Designing an antibody Fv against a GTP-binding protein from Thiomonas

The target was a GTP-binding protein from Thiomonas: MWMDHHDLLREFPEEAKAIVALRERNGHFDARCARFDAVSAEIVRIERGKESAGDAQLHTLRLDRLKLKDEIVALLRQG

The starting Fv, numbered sequentially along each chain, was: VH: QVQLLQSGAELVRPGSSVKISCKASGYTLTVYEMHWVKQRPGQGLEWIGQILIFYDRIHYNGNFRDKATLTADKSSSTAYMHLSSLTSEDSAVYFCARLGVTGPYFAYWGQGTLVTVSA VL: DIQMTQSPASLSVSVGETVTITCRASENIDNNLIWYQQKQGKSPQLLVYAADNLEDGVPSRFSGSGSGTQYSLKINSLQSEDFGSYYCQHSSSSSSTFGAGTKLEIK

All structures here were modeled, and every effect on binding is a computed estimate that no experiment has tested.

In the first round, the starting design served as the template for heavy F54H in CDR-H2 and V101F in CDR-H3. Predicted binding was weaker. Heavy His54 kept target Ala38 but traded Ala41 for Met1 and Asp37, while heavy Phe101 retained the valine's contacts and added target Lys67. Elsewhere, heavy Tyr55 gained a hydrogen bond, but heavy Val31 lost packing and heavy Tyr32 lost its hydrogen bond to target Asp64. Those losses may have outweighed the gains.

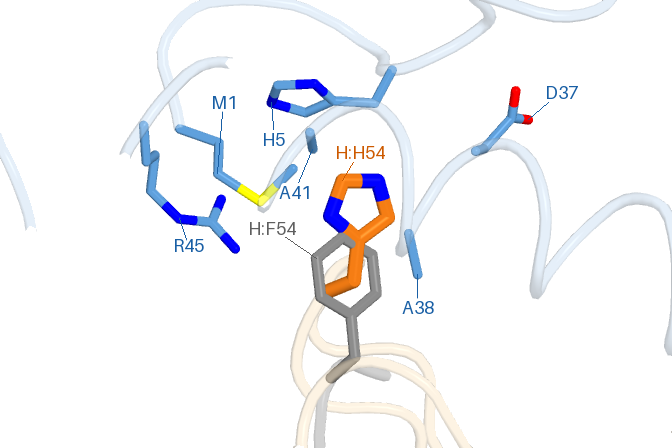
Heavy F54H near target Asp37, Ala38 and Ala41, with the old side chain gray, the new one orange and target residues blue. The close-ups each come from a single predicted structure, whose polar contacts are dashed; the discussion ignores those that don't recur across predictions.

Round two paired heavy T30V in CDR-H1 with light S93F in CDR-L3, and predicted binding was essentially unchanged. Heavy residue 30 only grazed target Glu42 either way, and light Phe93 lay against target Gly27 as the serine had. The added hydrophobic surface found no new partner, and the template stayed.

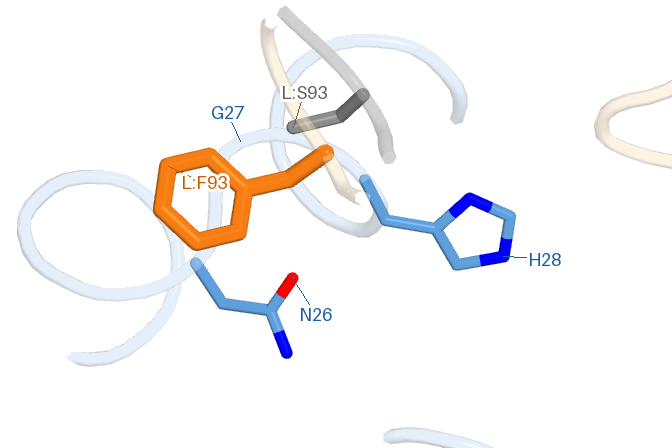
Light S93F near target Asn26, Gly27 and His28, with the old binder laid onto the new pose.

Next came heavy T102R in CDR-H3 and light S91N in CDR-L3, which were predicted to impair binding severely. Heavy Thr102 had nestled against target Lys67, Leu68 and Glu71, and the backbone of light Ser91 had hydrogen-bonded to target His28. The variant could not be placed reliably, so crowding or repulsion between the arginine and Lys67 is only a guess.

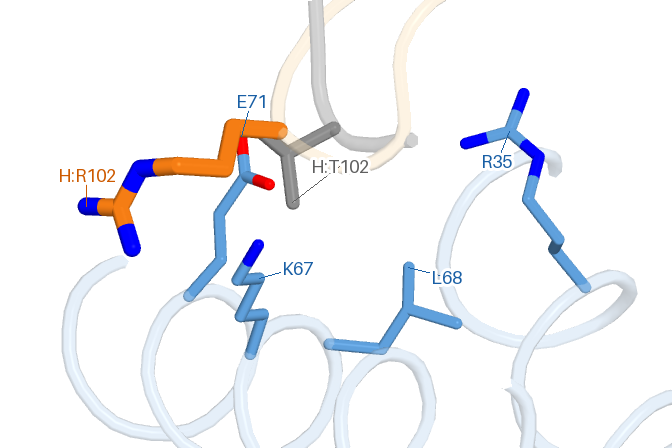
Heavy T102R with target Arg35, Lys67, Leu68 and Glu71.

With heavy T102A and P104G, both in CDR-H3, round four gave weaker predicted binding. Heavy Ala102 kept the backbone hydrogen bond to target Arg32 and the contact with Glu71, but no longer reached Lys67 or Leu68. The glycine, like the proline, merely brushed target His28 and Arg32. Lost packing and a floppier loop could both have contributed.

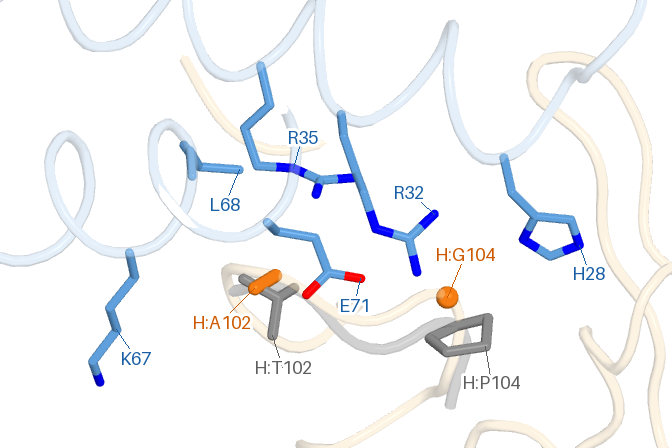
Heavy T102A and P104G with target His28, Arg32, Lys67, Leu68 and Glu71.

The fifth round changed CDR-H2 through heavy F54I and Y55H. This pair was predicted to impair binding. The isoleucine held on to target Ala38 but lost Ala41, and the histidine hardly reached target Ala34, where the tyrosine had both packed and hydrogen-bonded to the backbone. Alanines leave a helix surface fairly flat, and larger rings probably covered it better.

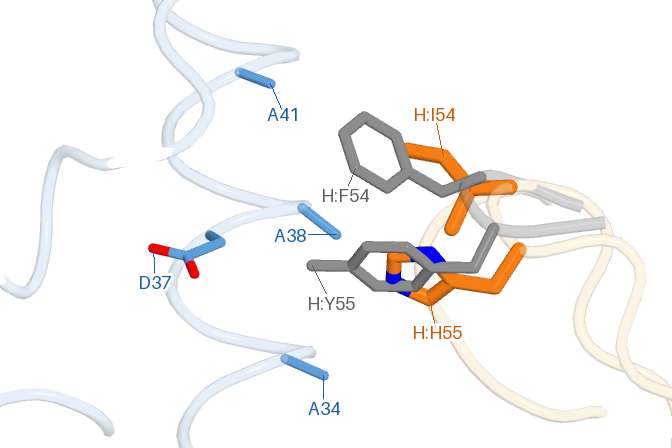
Heavy F54I and Y55H with target Ala34, Asp37, Ala38 and Ala41.

Round six combined heavy Y32W in CDR-H1 with light S93L, and predicted binding was far weaker. Heavy Tyr32 had rested against target Arg35 and hydrogen-bonded to Asp64, while light Ser93 had touched target Gly27. Tryptophan is bulkier than tyrosine and lacks its hydroxyl, which may have mattered, but no dependable model of the complex emerged to show it.

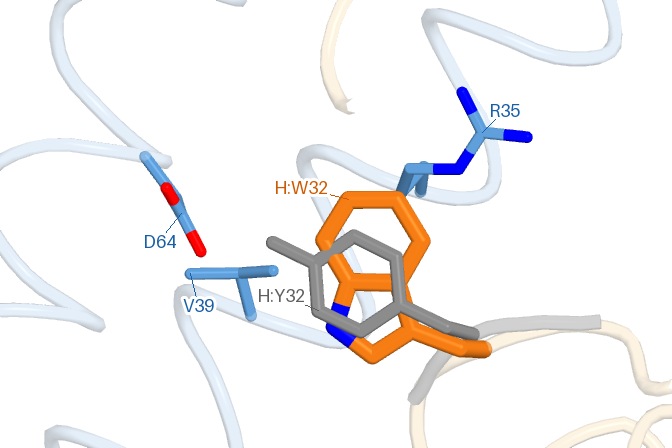
Heavy Y32W with target Arg35, Val39 and Asp64.

Heavy T102Q and light S93T followed in round seven and were predicted to impair binding. The variant's position on the target was uncertain, leaving its contacts unknown. A long, flexible glutamine may have suited the site beside target Leu68 less well than a compact, branched threonine.

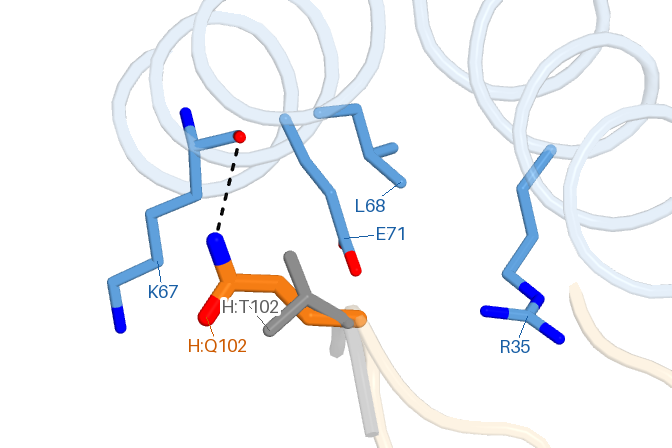
Heavy T102Q with target Arg35, Lys67, Leu68 and Glu71.

In round eight, heavy Y32K and V101Q made predicted binding much weaker. No trustworthy arrangement of the complex was found. Judging from the template, lysine would have put a positive charge beside target Arg35, and glutamine would have put a polar group where heavy Val101 had met target Leu68 and Asp64. Either could have been costly.

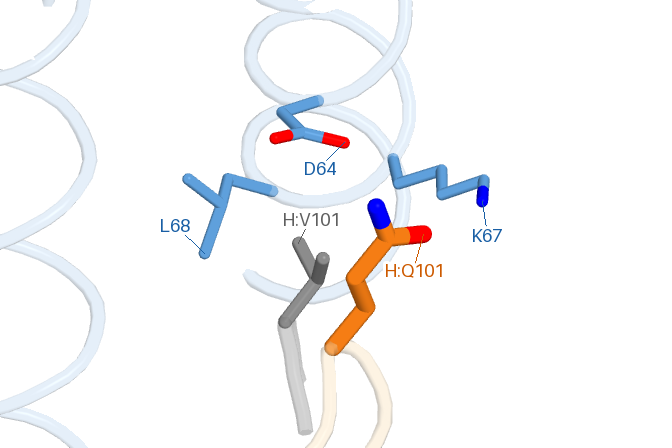
Heavy V101Q near target Asp64, Lys67 and Leu68, with the variant laid onto the earlier design's pose.

The ninth round brought heavy L52F and Y55F, both in CDR-H2. Predicted binding was stronger. Heavy Leu52 had made no consistent contact, whereas Phe52 reached target Ala38. Heavy Phe55 gave up the tyrosine's hydrogen bond but stayed against target Ala34. An extra ring over these alanines plausibly buried more nonpolar surface, and both mutations entered the template.

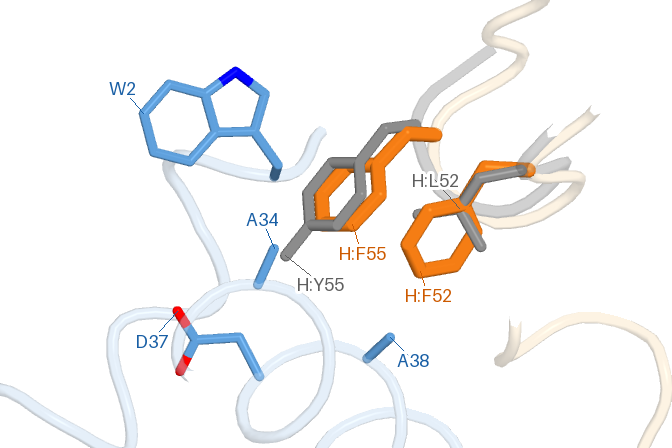
Heavy L52F and Y55F with target Trp2, Ala34, Asp37 and Ala38.

Round ten tried heavy E33D in CDR-H1 with the reversal F55Y, a combination predicted to impair binding. Heavy Glu33 had formed a salt bridge with target Arg35, but aspartate, with the same charge on a shorter side chain, made no lasting contact. Heavy Tyr55 still lay on target Ala34, and heavy Phe54 picked up target Asp37. The missing salt bridge seemed the likelier cause.

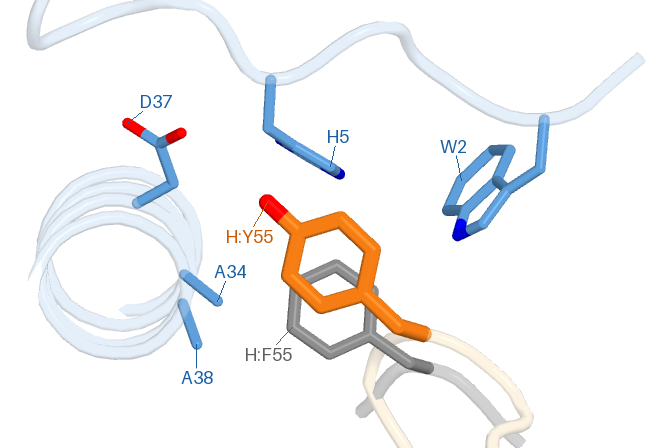
Heavy F55Y with target Trp2, His5, Ala34, Asp37 and Ala38.

When round eleven introduced heavy Y32W and F52L, predicted binding became far weaker. Heavy Trp32 stayed against target Arg35 but made no hydrogen bond to Asp64, and heavy Leu52 touched target Ala34 instead of Ala38. The disturbance spread: heavy Val101 lost its hold on target Arg35 and Asp64, and heavy Arg57 came near the similarly charged target Arg23. Extra packing by heavy Phe55 apparently could not compensate.

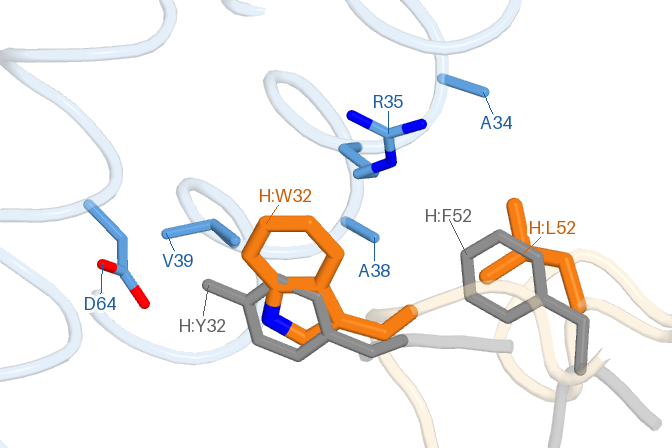
Heavy Y32W and F52L with target Ala34, Arg35, Ala38 and Asp64.

Round twelve altered neighbors in CDR-H1, with heavy V31I and Y32E. They were predicted to impair binding greatly. Heavy Val31 had fitted against target Ala38, Val39 and Glu42, where isoleucine may have been too large, and a glutamate replacing heavy Tyr32 may have repelled target Asp64. The modeled complex was too uncertain to check either idea.

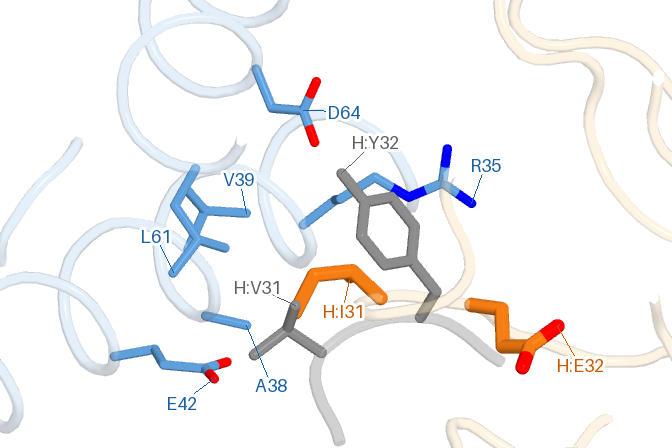
Heavy V31I and Y32E with target Arg35, Ala38, Val39, Glu42 and Asp64.

The mutations in round thirteen were heavy G103S and P104D in CDR-H3, and they were predicted to improve binding. Heavy Pro104 had simply leaned on target His28. Asp104 kept that contact, hydrogen-bonded to the histidine and formed a salt bridge with target Arg32. Heavy Ser103 only skimmed target Arg32 and Arg35, where glycine had made no stable contact, and heavy Tyr32 gained packing against target Asp64. Matching an acid to this basic patch was the most plausible benefit. Both mutations were carried forward.

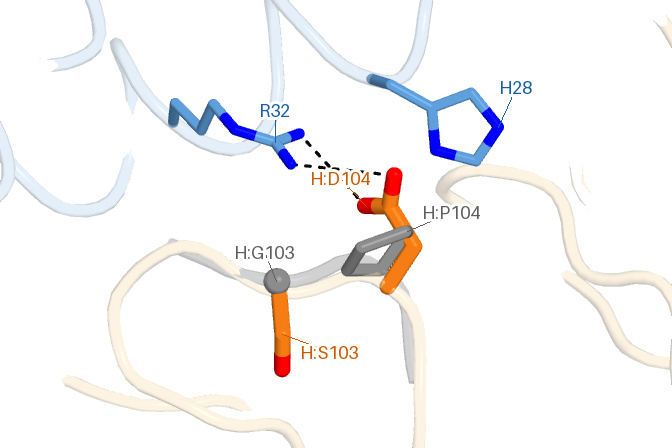
Heavy G103S and P104D with target His28 and Arg32.

Round fourteen stayed in that loop with heavy L99V and T102V. Predicted binding was stronger, and this variant became the template. Although smaller, heavy Val99 settled against target Arg35, which the leucine had scarcely touched. Heavy Val102 preserved the threonine's contacts, with a methyl group replacing the hydroxyl, and light Asn32 in CDR-L1 now met target His28. The loop may have seated more snugly.

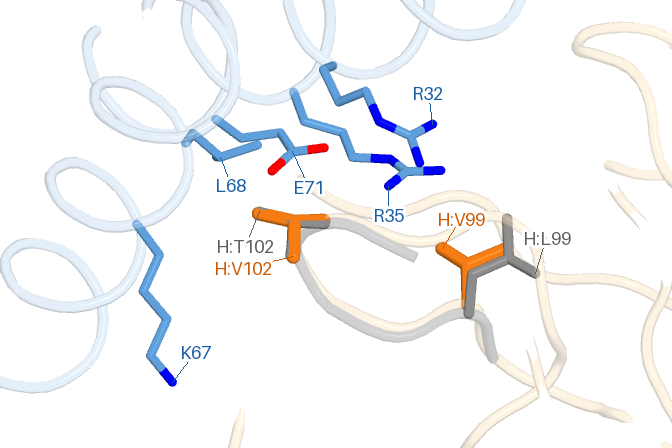
Heavy L99V and T102V with target Arg32, Arg35, Lys67, Leu68 and Glu71.

In round fifteen, the reversals heavy F55Y and V102T left predicted binding about the same, and the template was kept. Heavy Tyr55 regained its hydrogen bond to the backbone of target Ala34, heavy Thr102 matched the valine's contacts, and light Ser91 lost its bond to target His28. Unless opposing effects canceled, these hydroxyls mattered little, suggesting that heavy L52F and L99V had contributed more to the earlier gains.

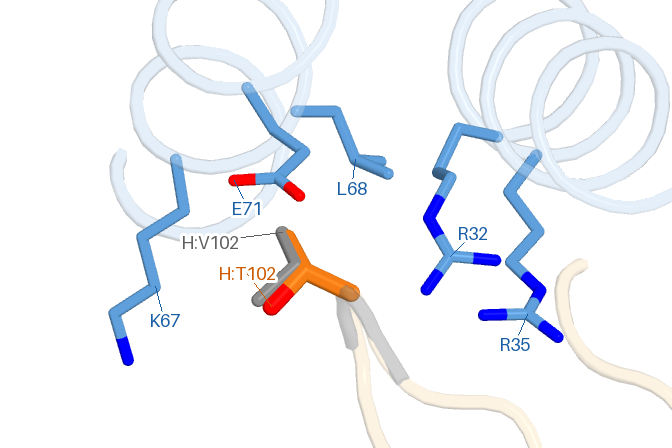
Heavy V102T with target Arg32, Arg35, Lys67, Leu68 and Glu71.

Heavy F54W and D104R, in round sixteen, were predicted to impair binding sharply. In the template, heavy Phe54 covered target His5, Ala38 and Ala41, and heavy Asp104 formed salt bridges with target Arg32 and Arg35. Arginine would be expected to turn that attraction into repulsion, and tryptophan might not have fitted, but the variant had no reliable placement from which to judge.

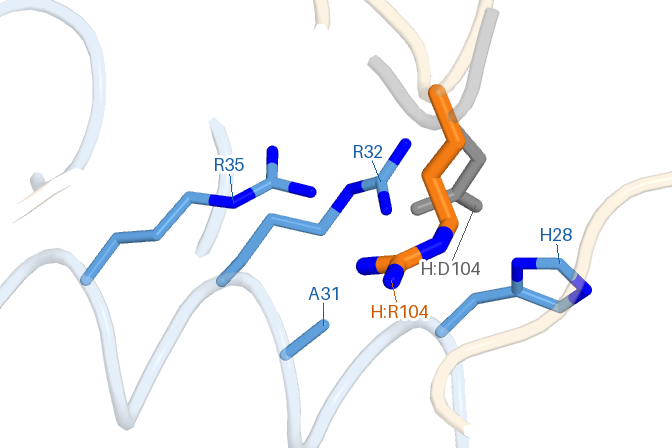
Heavy D104R near target His28, Arg32 and Arg35, with the variant laid onto the earlier design's pose.

Round seventeen joined heavy Y32Q to V99E, and predicted binding was much weaker. Heavy Glu99 replaced the valine's packing with a salt bridge to target Arg35. However, heavy Gln32 kept none of the tyrosine's contacts with target Arg35 and Asp64, and light Asn32 came away from target His28. A new charge pair seemingly could not repay those losses, perhaps because burying a charge has its own cost.

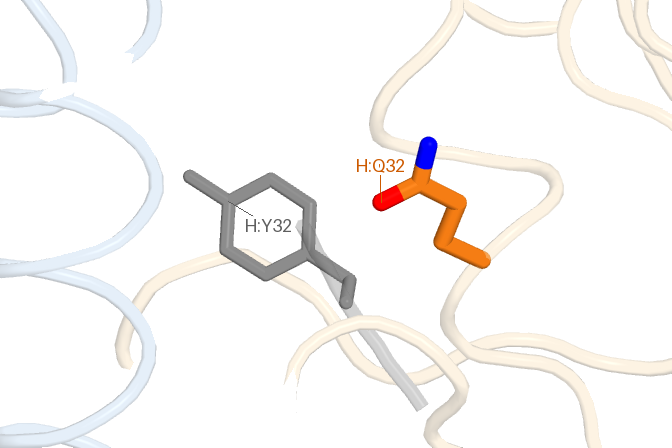
Heavy Y32Q, with the old binder laid onto the new pose and no target residue close enough to be drawn.

For round eighteen, the mutations were heavy F52N and V102T. Predicted binding was far weaker. Heavy Phe52 had by then spread across target Ala34, Arg35 and Ala38, while the small, polar asparagine found no steady partner. Heavy Tyr32 also lost packing against target Asp64, and light Ser91 its bond to target His28. Since heavy Thr102 kept the valine's contacts and had seemed tolerable in round fifteen, losing the ring was probably the main problem.

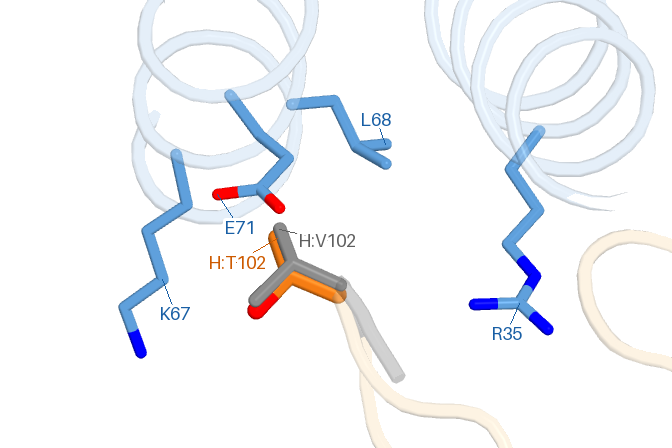
Heavy V102T with target Arg35, Lys67, Leu68 and Glu71.

The best design overall was the template from round fourteen, carrying heavy L52F, Y55F, L99V, T102V, G103S and P104D with an unchanged light chain. Its predicted binding was far stronger than that of the starting Fv, and its interface was modeled with confidence.

Its sequence was: VH: QVQLLQSGAELVRPGSSVKISCKASGYTLTVYEMHWVKQRPGQGLEWIGQIFIFFDRIHYNGNFRDKATLTADKSSSTAYMHLSSLTSEDSAVYFCARVGVVSDYFAYWGQGTLVTVSA VL: DIQMTQSPASLSVSVGETVTITCRASENIDNNLIWYQQKQGKSPQLLVYAADNLEDGVPSRFSGSGSGTQYSLKINSLQSEDFGSYYCQHSSSSSSTFGAGTKLEIK

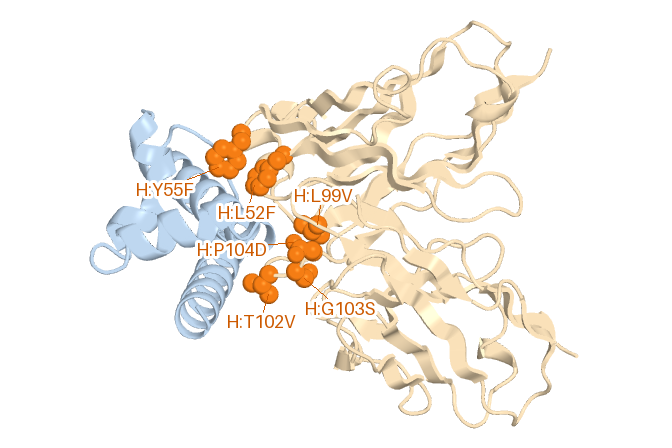
The whole final complex, with the target pale blue, the binder pale orange and side chains that differ from the start as orange spheres.

Taken together, the predictions favored a binder that surrounded target Arg35. That meant a tyrosine at heavy 32 that could also hydrogen-bond to target Asp64, a glutamate at heavy 33 long enough for a salt bridge, a compact valine at heavy 99, and hydrogen bonds from the CDR-H3 backbone. They also favored aspartate at heavy 104, alongside Ser103, facing target His28, Arg32 and Arg35. Over target Ala34, Ala38 and Ala41, they preferred aromatic rings: phenylalanine at heavy 52 and 54, and phenylalanine or tyrosine at heavy 55. Beside target Leu68, small branched residues fared best, with valine at heavy 101 and valine or threonine at heavy 102.

The predictions argued against replacing heavy Tyr32, shortening heavy Glu33, removing the ring at heavy 52, putting a positive charge at heavy 104, or using either alanine or a long side chain at heavy 102. Because the mutations always came in pairs, each of these preferences remains an inference.